The target is a DUF5666 domain-containing protein: MKFLNLLAVISMLSMSSAYAATLNVKMKKNTQWGEESAQLVTDKGLISIYALELTKKQANDLNTLKKGNCVQIKAKDQTLEKSEGVISIMEFESAKTVKCK

The starting antibody Fv, numbered sequentially along each chain: VH: QVQLVQSGAEVKKPGSSVKVSCKASGYTFSRSAISWVRQAPGQGLEYLGYIIVSIDLTNYNEKFKGRVTITADKSTSTAYMELSSLRSEDTAVYYCARAMRGDDFFRGPDVWGQGTMVTVSS VL: DVVMTQSPLSLPVTLGQPASISCRSSQSQQESEFIVIFNWFQQRPGQSPRRLIYKISNRDSGVPDRFSGSGSGTDFTLKISRVEAEDVGVYYCMQQVASKVTFGQGTKLEIK

The two are predicted to dock like this:
Amino acid sequence: MKFLNLLAVISMLSMSSAYAATLNVKMKKNTQWGEESAQLVTDKGLISIYALELTKKQANDLNTLKKGNCVQIKAKDQTLEKSEGVISIMEFESAKTVKCK
Amino acid sequence: QVQLVQSGAEVKKPGSSVKVSCKASGYTFSRSAISWVRQAPGQGLEYLGYIIVSIDLTNYNEKFKGRVTITADKSTSTAYMELSSLRSEDTAVYYCARAMRGDDFFRGPDVWGQGTMVTVSS
Amino acid sequence: DVVMTQSPLSLPVTLGQPASISCRSSQSQQESEFIVIFNWFQQRPGQSPRRLIYKISNRDSGVPDRFSGSGSGTDFTLKISRVEAEDVGVYYCMQQVASKVTFGQGTKLEIK
Repeated sequence: MKFLNLLAVISMLSMSSAYAATLNVKMKKNTQWGEESAQLVTDKGLISIYALELTKKQANDLNTLKKGNCVQIKAKDQTLEKSEGVISIMEFESAKTVKCK
Repeated sequence: QVQLVQSGAEVKKPGSSVKVSCKASGYTFSRSAISWVRQAPGQGLEYLGYIIVSIDLTNYNEKFKGRVTITADKSTSTAYMELSSLRSEDTAVYYCARAMRGDDFFRGPDVWGQGTMVTVSS
Repeated sequence: DVVMTQSPLSLPVTLGQPASISCRSSQSQQESEFIVIFNWFQQRPGQSPRRLIYKISNRDSGVPDRFSGSGSGTDFTLKISRVEAEDVGVYYCMQQVASKVTFGQGTKLEIK
């Protein structure tokens, strides 16, 4: 078993460091896209969402997110990558603007 | 066997357009991204842009914005790149390449088409 | 604009000897707000490019272990521990940050 990121401390006990989650974040920039990901720069760090299996609704929901929005993100997984403080989401479910607290 | 097969060579006059096709086989086309890259004779690789097929999301190299259009037809598993207002500097081999899900992401394109020579001459 | 500078541009190597190719990015990977992808591609004479190394140091399927990638920040290196005749070609580094993809100029490896 080989995790080369910061999950090494936890993953010595388990490979399943990814977990289903609800994340509440504040956007620092509008959503950006690469070939394989949507990238959300947030107050809790960079969130990278795998893009190649998104639905059009999911992509639209992500595209509506703007700097300053408070957002609830639901996913079936997440992992924190050691070298960059990145939260990676392979199984994205939804994103929704919510009231900022 | 994953393949990207591109349309044949084209000779074009300045000011015209060219549309290059890239037909995918051996995998689920709708779950991939298709990138387009060109190479002028004796020169290096230059990125044009990409499409995320499932969501029809495109992004283009700013150098070509306004002249390049990338599309995909899921029913034929074919991506297209159209370059308009051609000039002699656009003479190049044009490649398509795919990115697809692996065990993690951020891998970039893995399978490349054979290339399509586009010659622009008066 | 991101500029990727490769060195050397021409690399004649004796068969069986090591080779090293450098790539410098004008944009630091550690200071990027976005995910930075860094890959190496090989283009043999008359062929399409192929991905050789992805995510700085991961060899692609079928790439011999004599190829290795390393680097961080702005400086990246591709090494071939023992050059073989099949290694002749042009090697390109590539960086992607968000939607911006940039290739280096290429390094032509030849057997002398």

Nothing here is measured; structures and outcomes alike are computed predictions.

## Heavy-chain R101F and G108H

In CDR-H3, Arg101 contacts target Tyr50 and Met90 and salt-bridges Glu53, while Gly108's backbone hydrogen-bonds to target Glu36. Would these swaps make the binder hold more firmly?

Result: No, far less firmly in the prediction, so both are dropped. Phe101 only grazes target Glu36, and His108 finds no steady partner. Replacing glycine may distort the loop, but neither swap is tested alone.

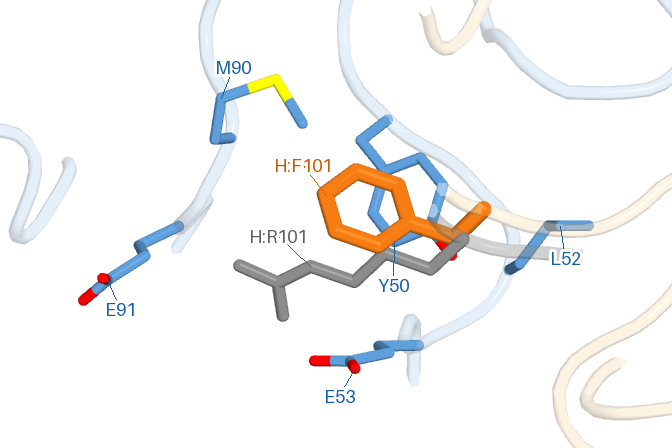
Heavy-chain R101F (old side chain gray, new orange) with target Tyr50, Glu53 and Met90 (blue). The close-ups each come from a single predicted structure, whose polar contacts are dashed; the text goes by what most predictions agree on, which may be fewer bonds.

## Heavy-chain R31K and A33S

In CDR-H1, Arg31 rests against target Glu53, and Ala33 against target Glu35. What's the verdict on this mutant?

Result: Favorable, with stronger predicted binding, making it the best design so far. Lys31 keeps its contact, while Ser33 hydrogen-bonds to target Glu35's backbone and side chain. A hydroxyl plausibly suits that acid, though either swap could contribute.

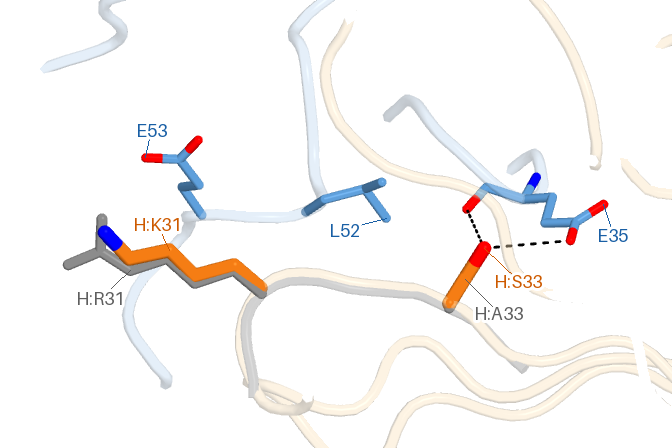
Heavy-chain R31K and A33S with target Glu35, Leu52 and Glu53.

## Heavy-chain S33N and R101H

Ser33 bonds to target Glu35, and Arg101 lies against target Tyr50 and Met90. What happens when both change?

Result: Predicted binding stays put, and neither swap is kept. Asn33 still bonds to target Glu35's backbone, while His101 makes little contact. A new salt bridge from light-chain Lys55 to target Glu84 may offset the losses.

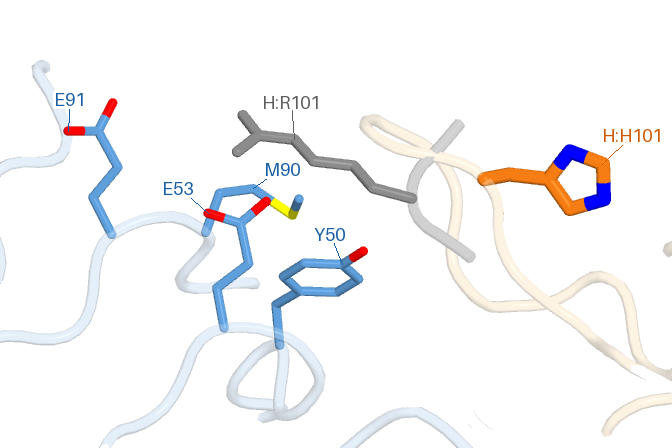
Heavy-chain R101H with target Tyr50, Glu53 and Met90.

## Heavy-chain K31R and light-chain F34Y

Lys31 touches target Glu53, and CDR-L1's Phe34 meets target Gln32, Gln39 and Val41. Could these swaps tighten the hold?

Result: No, the modelled hold stays similar, and both are dropped. Each new residue keeps the same partners. Restoring arginine without apparent cost hints that heavy-chain Ser33 drives the earlier gain.

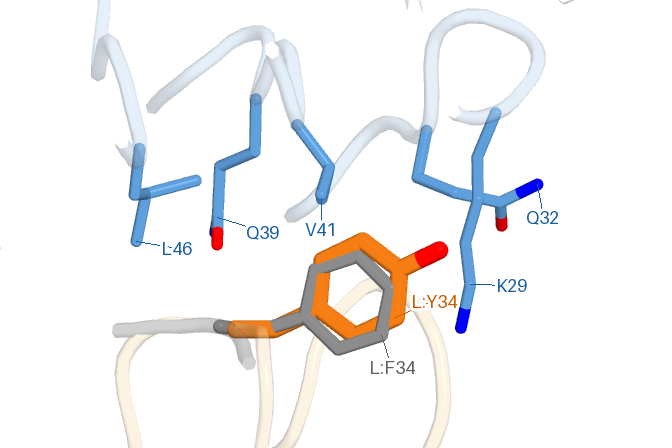
Light-chain F34Y with target Gln32, Gln39 and Val41.

## Heavy-chain S32I and L57Y

CDR-H1's Ser32 grazes target Leu52, and CDR-H2's Leu57 leans on target Trp33. Does this mutant bind better or worse than the best design so far?

Result: Worse; predicted binding drops, so it is discarded. The contacts are unchanged and do not explain why.

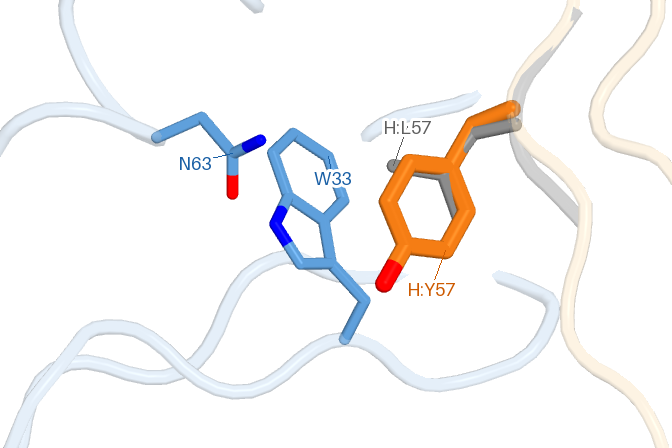
Heavy-chain L57Y with target Trp33 and Asn63.

## Light-chain I37N and Q96H

CDR-L1's Ile37 has no steady target partner, and CDR-L3's Gln96 skims target Gly34 and Glu35. Would this mutant hold more firmly?

Result: No, less firmly in the model, and it is set aside. His96 makes fuller contact with both residues, so the cost may lie elsewhere, perhaps in lost loop support from Ile37.

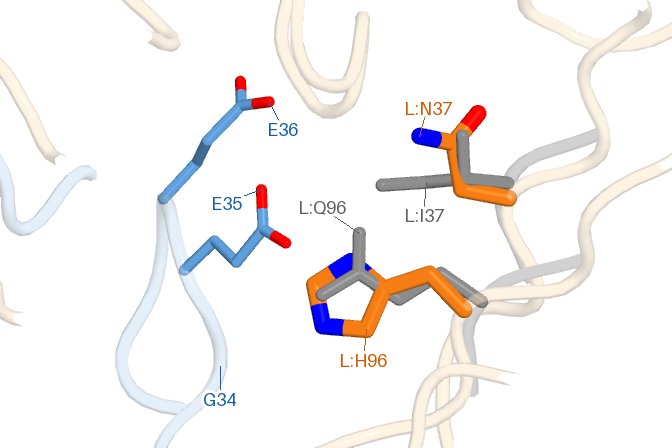
Light-chain Q96H and I37N with target Gly34, Glu35 and Glu36.

## Light-chain S99G

Ser99 in CDR-L3 hydrogen-bonds to target Trp33, backbone to backbone. What's the verdict on glycine here?

Result: Favorable, with stronger computed binding, and the swap is kept. Gly99 loses that bond, but light-chain Gln96 and Ala98 gain bonds to target Glu35 and Gln32, respectively. Glycine's flexibility probably lets its neighbors settle better.

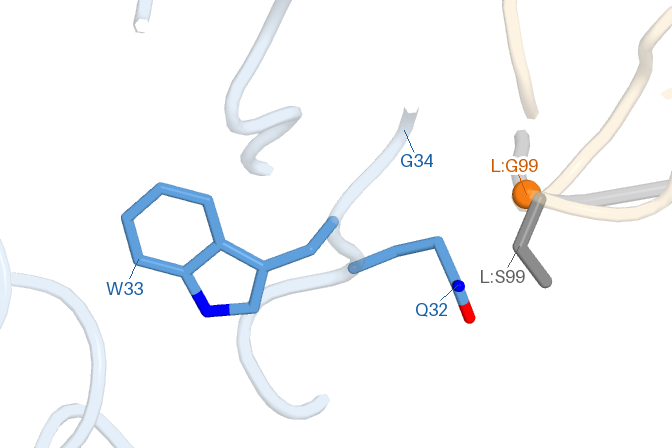
Light-chain S99G with target Gln32, Trp33 and Gly34.

## Heavy-chain S32L

Ser32 only brushes target Leu52. What happens to binding with leucine in its place?

Result: It is predicted to fall, so serine stays. Leu32 adds no contact, and heavy-chain Ser33 trades its bond to target Glu35's side chain for one to the backbone. Bulk here may shift the loop, which would also fit the mutant containing S32I.

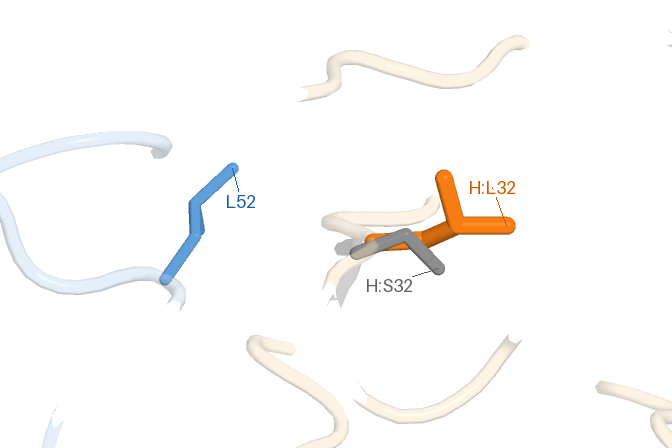
Heavy-chain S32L with target Leu52.

## Heavy-chain S33I and Y50F

Ser33 hydrogen-bonds to target Glu35, and CDR-H2's Tyr50 to target Gly34's backbone. Could these swaps give a tighter hold?

Result: No, the predicted hold is far looser, and both are discarded. Ile33 and Phe50 remain in contact but lose those bonds. Removing both hydroxyls probably leaves target Glu35's charge in surroundings that are too greasy.

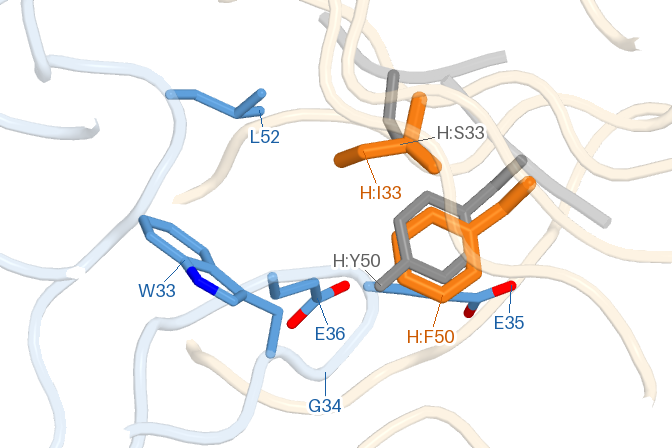
Heavy-chain Y50F and S33I with target Gly34, Glu35 and Leu52.

## Light-chain A98L

Ala98 in CDR-L3 touches target Gln32 and offers it a backbone hydrogen bond. Is leucine better or worse?

Result: Neither; predicted binding is about the same, so alanine stays. Leu98 reaches target Lys29, Gln39 and Val41, but hydrogen bonds rearrange elsewhere, possibly cancelling any benefit.

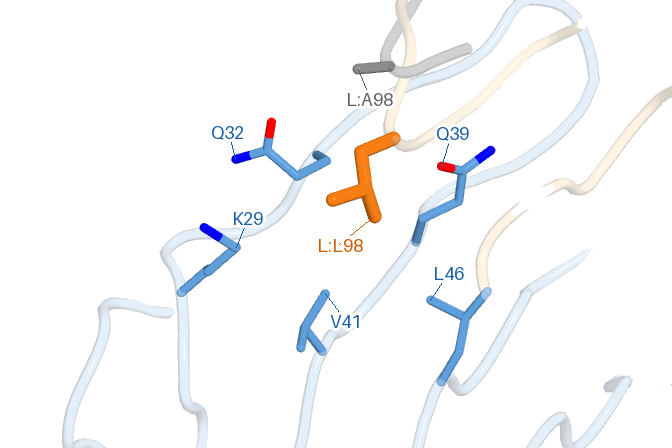
Light-chain A98L with target Lys29, Gln32, Gln39 and Val41.

## Heavy-chain F106N

Phe106 in CDR-H3 lies against target Ser37 and Ser48, its backbone bonded to target Glu36. Would asparagine hold more firmly?

Result: Yes, more firmly in the prediction, and the swap joins the best design so far. Asn106 keeps the backbone bond and hydrogen-bonds to both serines. Their hydroxyls appear to prefer an amide to an aromatic ring.

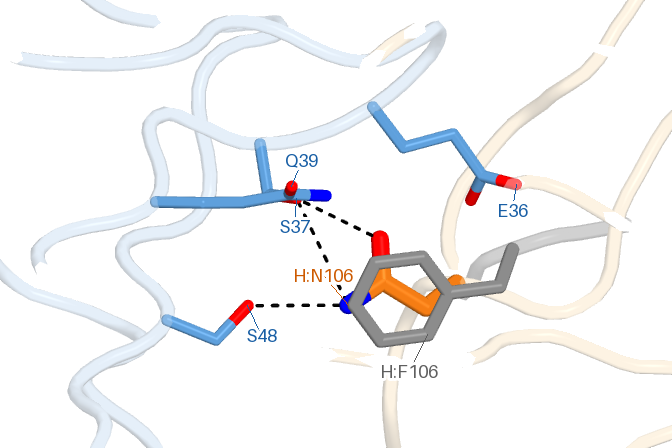
Heavy-chain F106N with target Glu36, Ser37 and Ser48.

## Light-chain E33D and I35L

In CDR-L1, Glu33's backbone bonds to target Lys29, and Ile35 nestles against target Gln39, Leu46, Ser48 and Val86. What's the verdict on this pair?

Result: Indifferent, with no real predicted change, and neither is kept. Asp33 meets target Val41, while Leu35 bonds to target Gln39 and touches Glu84, apparently an even trade.

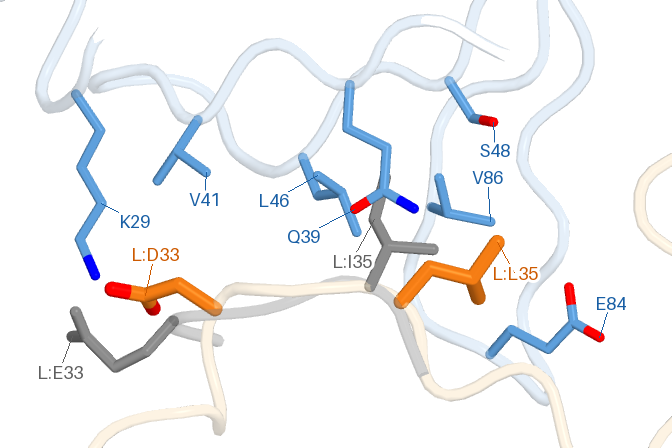
Light-chain I35L and E33D with target Lys29, Gln39, Val41 and Glu84.

## Heavy-chain S54N

Ser54 in CDR-H2 hydrogen-bonds to target Leu52's backbone. What happens to binding with asparagine?

Result: It is expected to stay put, and serine remains. Asn54 bonds to target Leu54's backbone instead, probably an equivalent interaction.

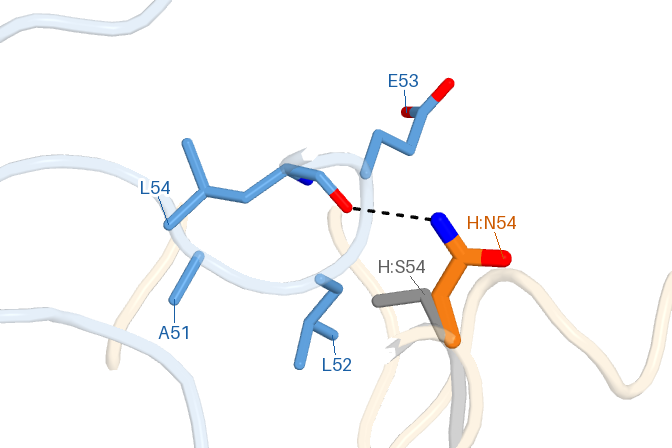
Heavy-chain S54N with target Leu52 and Leu54.

## Light-chain A98N

Ala98 now only skims target Gln32, Trp33 and Gln39. Could asparagine tighten the hold?

Result: No, the computed hold stays similar, and the swap is dropped. Asn98 merely brushes target Gln32, its amide seemingly finding no partner.

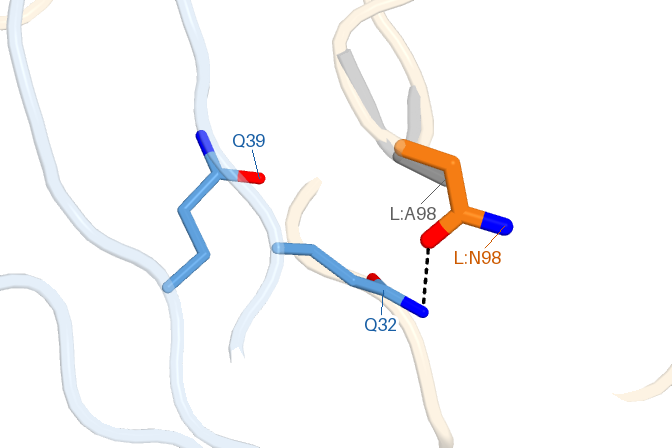
Light-chain A98N with target Gln32 and Gln39.

## Heavy-chain I55V

Ile55 in CDR-H2 sits against target Trp33, Leu54 and the helical Lys56 and Ala59. Is valine better or worse?

Result: Neither, by prediction, so isoleucine stays. Val55 gives up target Trp33 but touches Thr55, suggesting that a smaller hydrophobic side chain suffices.

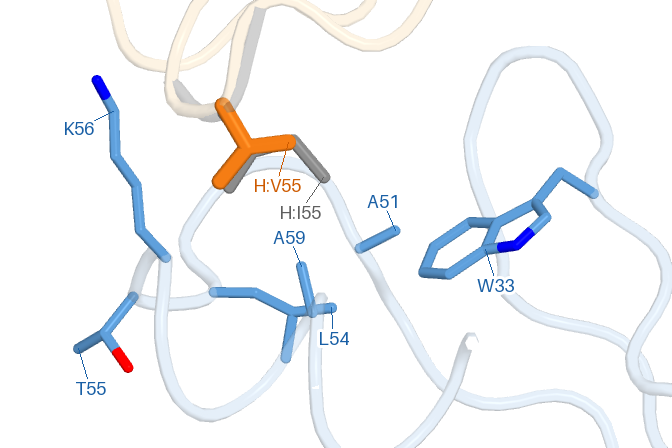
Heavy-chain I55V with target Trp33, Leu54, Thr55, Lys56 and Ala59.

## Heavy-chain F105S and light-chain A98G

CDR-H3's Phe105 covers a broad target patch including Ser48, Tyr50, Ile89 and Met90, while light-chain Ala98 makes only glancing contact. Would this mutant hold more firmly?

Result: No, about as firmly in the model, and neither swap is kept. Ser105 retains only target Tyr50 and Met90, and Gly98 stays peripheral. The contacts do not clearly explain why losing the ring is tolerated.

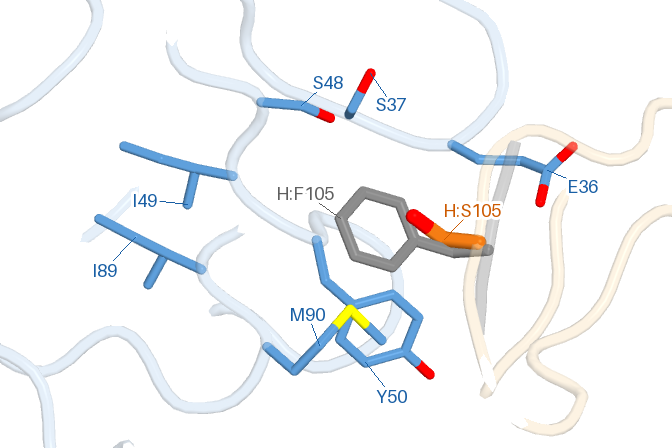
Heavy-chain F105S with target Ser48, Tyr50, Ile89 and Met90.

## Which design is best overall?

It carries heavy-chain R31K, A33S and F106N with light-chain S99G. It is predicted to bind far better than the start, with a confidently modelled interface.

Its sequence: VH: QVQLVQSGAEVKKPGSSVKVSCKASGYTFSKSSISWVRQAPGQGLEYLGYIIVSIDLTNYNEKFKGRVTITADKSTSTAYMELSSLRSEDTAVYYCARAMRGDDFNRGPDVWGQGTMVTVSS VL: DVVMTQSPLSLPVTLGQPASISCRSSQSQQESEFIVIFNWFQQRPGQSPRRLIYKISNRDSGVPDRFSGSGSGTDFTLKISRVEAEDVGVYYCMQQVAGKVTFGQGTKLEIK

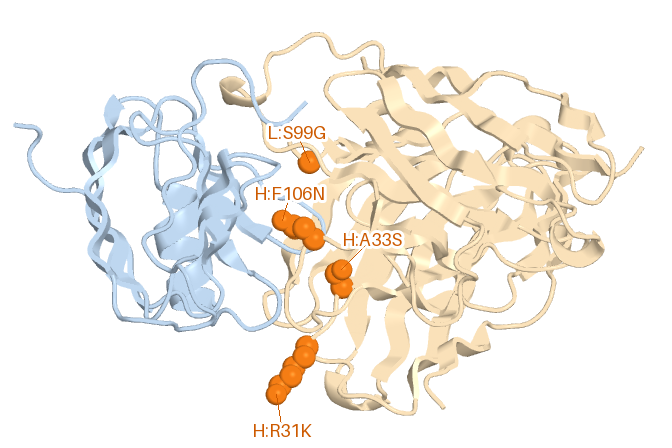
The final complex, target pale blue and binder pale orange, with side chains changed from the start as orange spheres.

## What does this target want?

The predictions favor hydrogen-bonding partners along target Trp33 to Ser37. Heavy-chain Ser33, Tyr47 and Tyr50 and light-chain Gln96 surround target Glu35. The backbone of heavy-chain residues 106 to 108 holds target Glu36, and an amide at heavy-chain 106 suits target Ser37 and Ser48. Glycine is favored at light-chain 99.

Around this polar center, heavy-chain Ile52, Ile55, Leu57 and Phe105 supply hydrophobic contact, though smaller residues at 55 and 105 appear tolerated. Light-chain 98 accepts varied side chains without predicted gain.

The predictions disfavor bulky hydrophobic residues at heavy-chain 32. From paired swaps only, they also warn against removing the hydroxyls at heavy-chain 33 and 50, combining heavy-chain R101F with G108H, and combining light-chain I37N with Q96H.